# Reshaping a nanobody against ABHD11

The starting design is a nanobody directed at the sn-1-specific diacylglycerol lipase ABHD11 from an unclassified Rotaria. Nothing here is measured in a lab: every structure and outcome is a computer prediction.

Target: MNKFLKCCSGLISFNGKNRTILFSFQRFQHISSTSAVTLVEDVYNPRKGMADPERCLIISHGLFGTRTNWRSLAKAFSERAKIKVVTVDMRNHGNSPYTTSMTYFDMASDLIRTIEKHSMPKTILMGHSMGGKASMLVALEKM

Starting design: QVQLQESGGGLVQPGGSLRLSCAASGTDLRYDVLGWYRQAPGKERELVASIDGQDTPSYAESVEGRFTISRDNVKNTLYLQMNSLKPEDTAMYYCRDFFNESWGQGTQVTVSS

In silico complex, binder last:
């Protein structure tokens, strides 16, 4: 178990309407997301050269948004940083499942399922507004 | 204890082919991010191919189109198919599971006329 990665997972950068939360997580294979929904996603990989084998970026939109809000940035970031970038439609948005419950705990559970699906050694979470708050809750799940 | 054992290296003429294998024990390679590194004498180890948990491969520019990474989940084994080999591919080849820090002993590939 990598205790250093656990210590780094608590760092949160927070500024205005466009809140970016960067975390490094160890593998989530043992974390339950059984009540979660499966989010619709787009995946962007670098076109040239070696992709980073350790890191993945997951981007969550804000209220009333969809994964398309981030398409151009995700594509450019993936190519320039040489990492896999995943953009998601949060529950009750875009083409993802619509449910009667949409708490931040629900949305965090959905993001955890997405993290587990991609199974990368390190996951960086980035989110705008609503998506940022859900991402922060994922980082604090040990509460 | 995770252990990785590379095999399949050898001496081959330019233009030839080799298939490297990496057998794992003490871990299940399924869904892990895996890779092949190589190290020529006097050079740093370099990542030449990787495969993610969804089996999406990625290759260094120097090997793109010539090397193919794959895994066999039944045999718990990672492969590197190396075609159109060049003298520049001469190196010790190592496999890696990016969820742990262990390295195998490597397998030597020598491309010489």
């Amino acid at each position: 178990m990598n205790k250093f990665l656990k210590c780094c997972s608590g760092l949160i950068s927070f500024n205005g309407k466009n809140r970016t939360i960067l975390f490094s997580f160890q593998r989530f294979q043992h974390i339950s997301s059984t009540s979660a929904v499966t989010l619709v996603e787009d995946v962007y990989n670098p076109r040239k050269g070696m992709a980073d084998p350790e890191r993945c970026l997951i981007i969550s939109h804000g209220l009333f948004g969809t994964r398309t809000n981030w398409r151009s940035l995700a594509k450019a970031f993936s190519e320039r940083a040489k990492i896999k970038v995943v953009t998601v439609d949060m529950r009750n948005h875009g083409n993802s499942p619509y449910t009667t419950s949409m708490t931040y705990f629900d949305m965090a559970s959905d993001l955890i399922r997405t993290i587990e699906k991609h199974s990368m050694p390190k996951t960086i979470l980035m989110g705008h507004s609503m998506g940022g708050k859900a991402s922060m809750l994922v980082a604090l799940e040990k509460m | 204890q995770v252990q990785l054992q590379e095999s399949g290296g050898g001496l081959v003429q330019p233009g030839g082919s080799l298939r490297l294998s990496c057998a794992a024990s003490g871990t299940d390679l399924r869904y892990d991010v895996l890779g092949w590194y190589r190290q020529a004498p006097g050079k740093e180890r370099e990542l030449v191919a990787s495969i993610d948990g969804q089996d999406t491969p990625s290759y260094a520019e120097s090997v793109e189109g010539r090397f193919t990474i794959s895994r066999d989940n039944v045999k718990n084994t990672l492969y590197l198919q190396m075609n159109s080999l060049k003298p520049e591919d001469t190196a010790m080849y190592y496999c890696r599971d990016f969820f742990n820090e262990s390295w195998g002993q490597g397998t030597q590939v020598t491309v010489s006329s």

Numbering runs sequentially along each chain. The nanobody sits mainly on two stretches of the target, G49 to E54 and K117 to P121. Binder V33 spans both, L47 and F98 rest on the first, and F99 lies against the second. CDR2 adds hydrogen bonds and a salt bridge.

Each candidate is built from the incumbent, the best design so far, and compared with it. All swaps are in the binder.

## Q54R+Y59D

In CDR2, Q54 hydrogen-bonds to the backbone of target K117, while Y59 grazes target G49 and M50. Would swapping in Q54R+Y59D be an upgrade for binding?

Result: No, a large predicted downgrade. No reliable pose emerges. Arginine may sit poorly near the target's lysines, though either swap could be responsible.

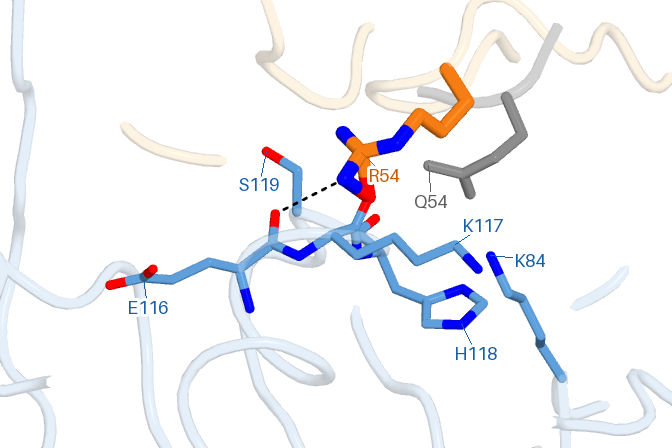
Q54R near target K84 and K117, with the old side chain gray, the new one orange and target residues blue. Here and below, any dashes link polar atoms that lie close in one sampled model; the text follows the consensus of the predictions, so the two can differ.

## Y31E+F98L

Y31 in CDR1 hydrogen-bonds through its backbone to target S119, and F98 in CDR3 rests on target P53 and E54. Would this candidate bind weaker than the incumbent, or stronger?

Result: Much weaker, the prediction says. Its placement is uncertain. Leucine may cover the proline less well than a ring does, or the added charge may be unwelcome.

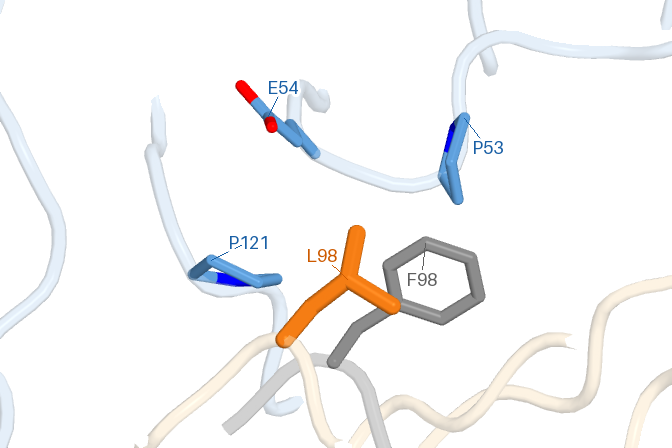
F98L beside target P53, E54 and P121.

## S50D+T56Y

In CDR2, S50 brushes target M50, A51 and P53, and T56 just reaches target N45. Gain, loss or no change from S50D+T56Y?

Result: A large predicted loss. There is no dependable pose to inspect, but burying aspartate against that nonpolar patch would plausibly be costly.

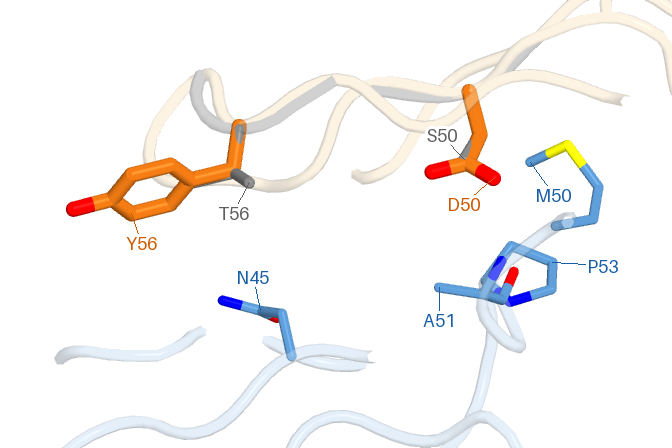
S50D+T56Y laid onto the earlier design's pose, with target N45, M50, A51 and P53.

## G53A+P57T

Neither G53 nor P57, both in CDR2, touches the target consistently. Does G53A+P57T strengthen binding?

Result: Yes, it strengthens predicted binding, and both swaps carry forward. A53 skims target K117, H118 and S119, T57 has no lasting contact, and binder Q54 gains a hydrogen bond to target H118. Replacing glycine and proline alters backbone flexibility, which may settle the loop.

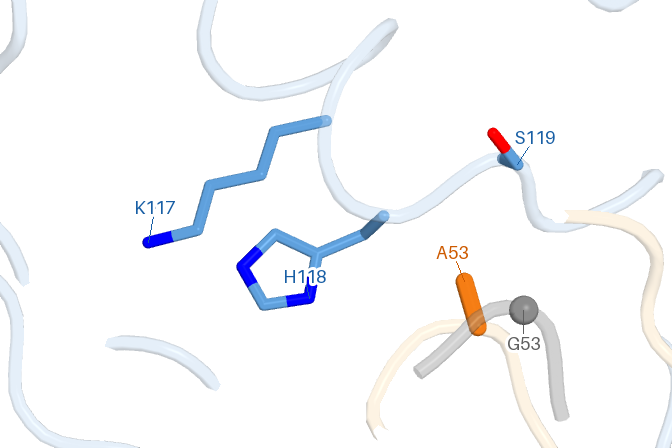
G53A beside target K117, H118 and S119.

## L29I+F99L

L29 in CDR1 has no stable contact, while F99 in CDR3 now leans on target R27. Claim: this candidate binds better than the incumbent. Agree or disagree?

Result: Agree, it is predicted to bind better and becomes the incumbent. L99 settles against target S119, while I29 stays off the interface. The smaller side chain at 99 may fit this loop better, though its effect is not isolated.

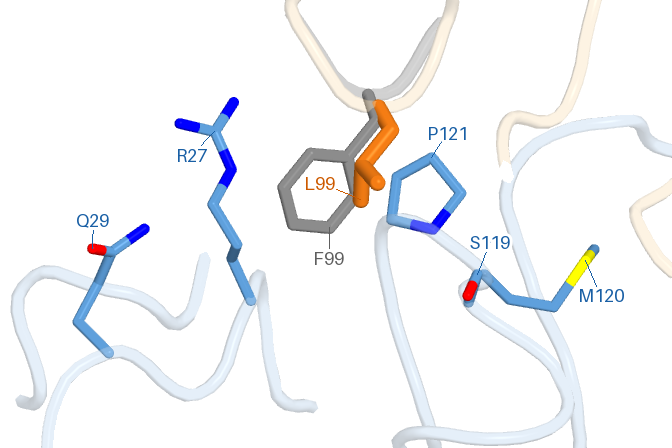
F99L with target R27, S119, M120 and P121.

## S50W+D52Y

In CDR2, S50 lightly meets target M50, A51 and P53, and D52 forms the salt bridge with target K84. Is S50W+D52Y favourable or unfavourable for binding?

Result: Strongly unfavourable in the prediction, with no trustworthy pose. Tyrosine cannot keep the salt bridge, and the large rings may crowd the interface.

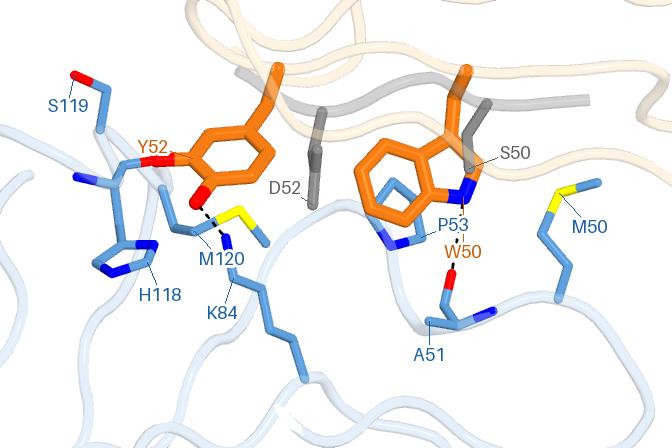
S50W+D52Y among target M50, P53, K84 and M120.

## S58G+L99Y

S58 in CDR2 hydrogen-bonds to the target backbone at G49 and A51 and presses on A51. L99 rests on target S119. Would swapping in S58G+L99Y be an upgrade?

Result: No, a predicted downgrade. G58 only grazes target G49 and M50, and Y99 only skims target S119 and P121. The lost hydrogen bonds and looser packing probably both matter.

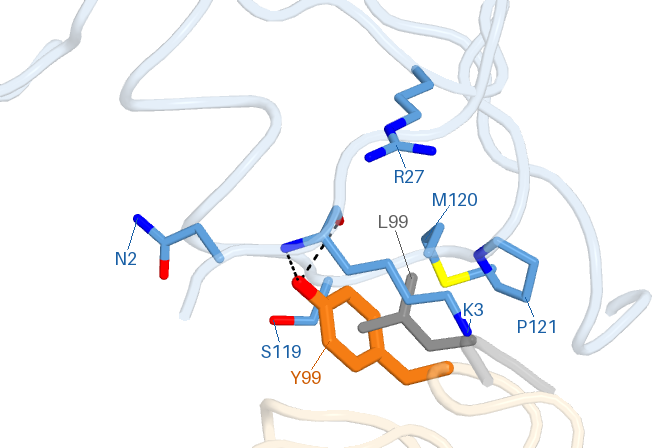
L99Y with target R27, S119, M120 and P121.

## S50V+Y59M

Binder S50 and Y59 both lightly touch the target loop around M50. Would this candidate bind weaker than the incumbent, or stronger?

Result: Much weaker, as modelled. V50 presses against target M50 and P53. Binder S58 shifts its packing from target A51 to M50 and loses its bond to G49, while binder Q54 stops resting on target H118. M59 remains peripheral. The new packing seems to disturb more useful contacts.

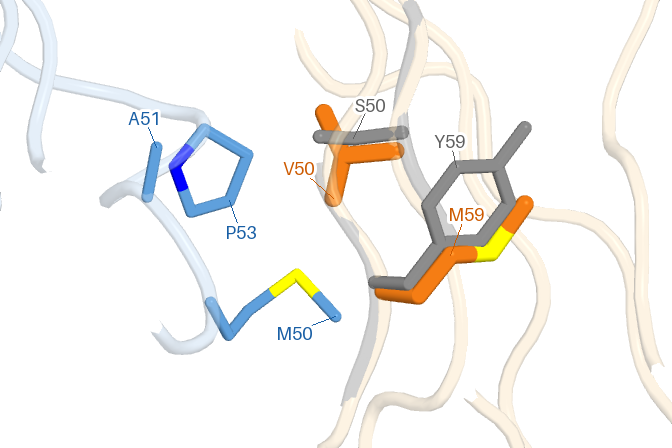
S50V+Y59M beside target M50, A51 and P53.

## L99N+E101K

In CDR3, L99 lies against target S119, and E101 has no regular partner. Gain, loss or no change from L99N+E101K?

Result: A predicted gain, and both swaps are kept. N99 hydrogen-bonds to the backbone of target S119 and rests on P121. Binder V33 also picks up target P121, although Q54 loses its packing against target H118. A small amide seems suited to that accessible backbone. K101 makes no lasting contact, but its charge could contribute.

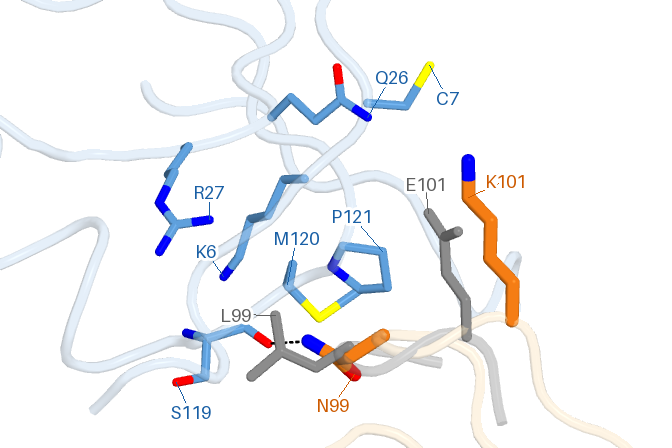
L99N+E101K with target R27, S119, M120 and P121.

## S58K+N99F

S58 bonds to the target backbone at G49 and A51, and N99 does so at S119. Does S58K+N99F strengthen binding?

Result: No, predicted binding gets far weaker, and the pose becomes unreliable. These bulkier residues probably forfeit hydrogen bonds on both target stretches at once.

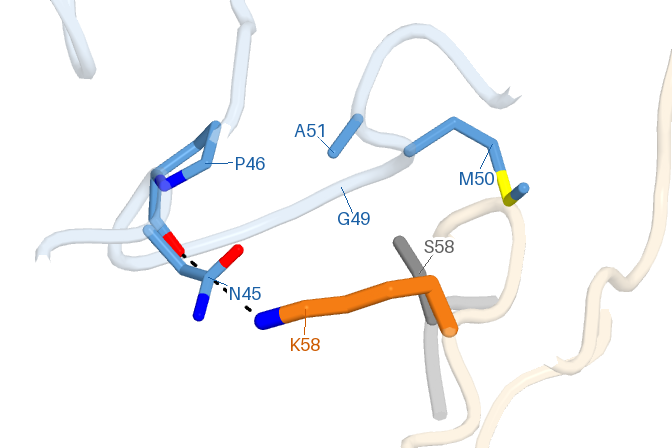
S58K near target N45, G49, M50 and A51.

## D52Q+T56V

D52 pairs with the charge of target K84, and T56 brushes target N45. Claim: this candidate binds better than the incumbent. Agree or disagree?

Result: Disagree; it is predicted to be about equal, so the incumbent stays. Q52 hydrogen-bonds to target N45 and K84 and lies against K84 and M120, while V56 rests on target N45. These contacts may offset the lost salt bridge.

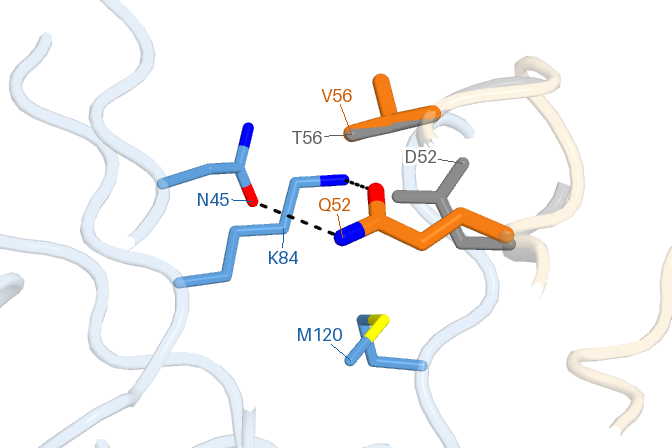
D52Q+T56V with target N45, K84 and M120.

## Y59H+N100T

Y59 skims target G49 and M50, and N100 in CDR3 has no persistent contact. Is Y59H+N100T favourable or unfavourable for binding?

Result: Neither; the prediction looks neutral, and the swaps are dropped. H59 keeps the same light touch and T100 adds none, suggesting that neither bears much load.

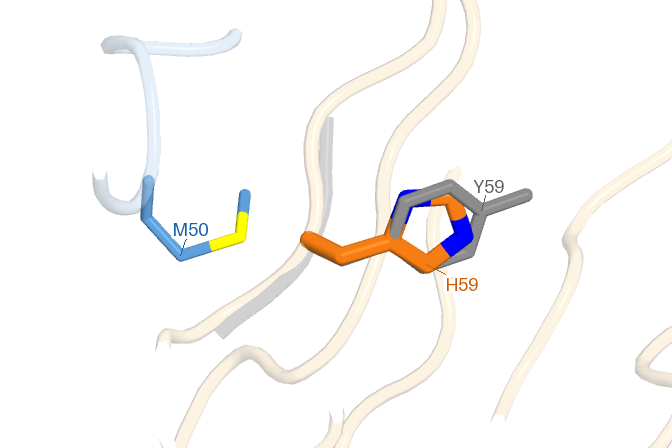
Y59H beside target M50.

## T27R+D28G

T27 and D28 in CDR1 make no sustained target contact. Would swapping in T27R+D28G be an upgrade?

Result: No, more of a wash in the prediction, and the incumbent holds. Neither new residue engages the target, which may explain why the charge change matters little.

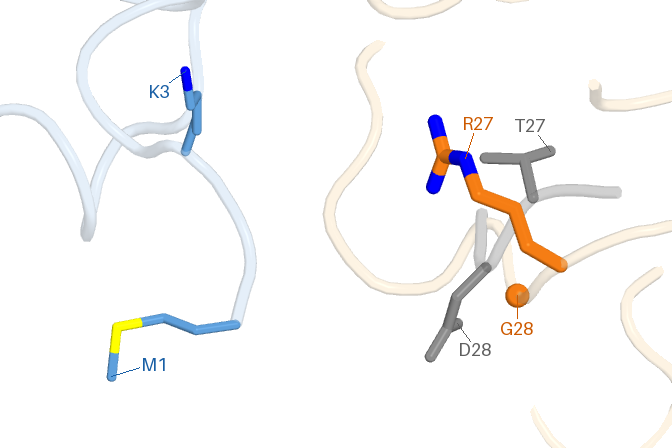
T27R+D28G with target M1 and K3.

## T27Y+Y31N

In CDR1, T27 is off the interface, and Y31 now only grazes target S119. Would this candidate bind weaker than the incumbent, or stronger?

Result: Probably neither; predicted binding is roughly equal, and nothing carries forward. Y27 finds no steady partner and N31 still grazes target S119, so the ring at 31 appears dispensable here.

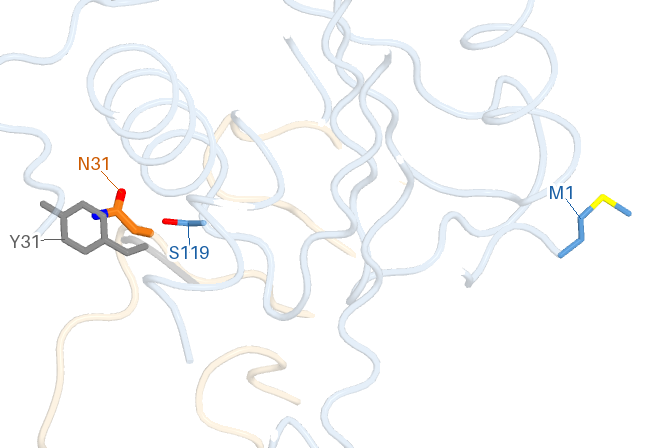
Y31N with target M1 and S119.

## T27W+Y59W

T27 lacks a target partner, and Y59 brushes target G49 and M50. Gain, loss or no change from T27W+Y59W?

Result: No predicted change, so the incumbent remains. W27 stays unengaged and W59 keeps the same glancing contacts. Both positions seem to have room for bulk without profiting from it.

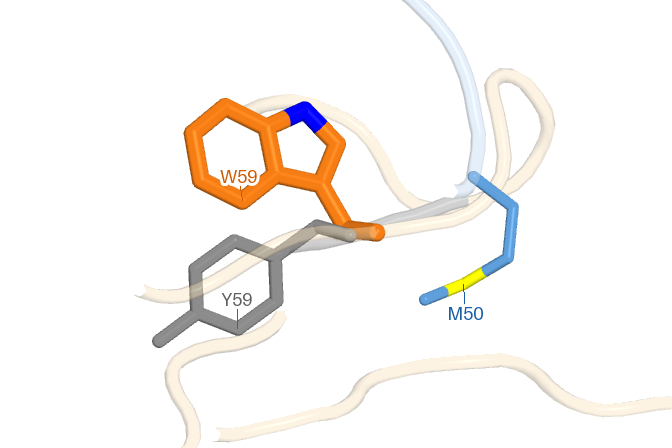
Y59W beside target M50.

## What does this target want from a binder?

The best design carries L29I+G53A+P57T+F99N+E101K. It is predicted to be far better than the start, with a confidently modelled interface.

Final design: QVQLQESGGGLVQPGGSLRLSCAASGTDIRYDVLGWYRQAPGKERELVASIDAQDTTSYAESVEGRFTISRDNVKNTLYLQMNSLKPEDTAMYYCRDFNNKSWGQGTQVTVSS

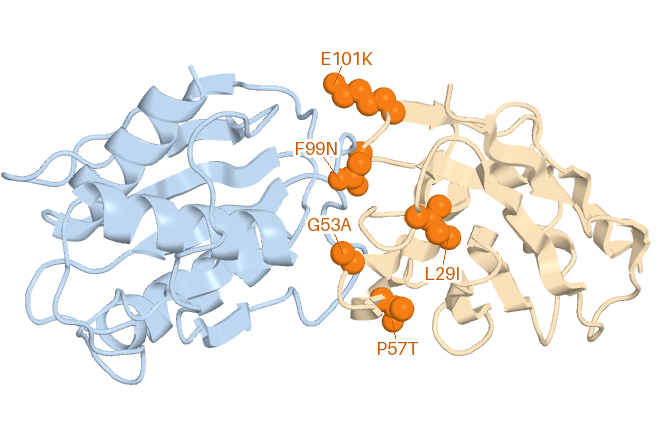
The whole final complex, with the target pale blue, the binder pale orange and side chains that differ from the start as orange spheres.

The predictions favor compact polar side chains that hydrogen-bond to the target's backbone: binder S58 to G49 and A51, Q54 to K117, and N99 to S119. Target K84 takes a further hydrogen bond from Q54 and a salt bridge from D52, although glutamine at 52 does about as well alongside T56V.

Nonpolar packing completes the site. Binder V33, L47 and F98 gather around target P53, with V33 also covering target M120 and P121. V33 and L47 are never swapped, so their importance is inferred from the structure alone.

Because swaps come in pairs, blame is tentative. Still, the predictions favor keeping the small serine at binder position 50, since every candidate replacing it fares far worse. They also argue against replacing S58, Q54 or F98, or putting an aromatic ring at 99. The changes tried at binder positions 27, 28, 31, 59 and 100 bring no predicted benefit.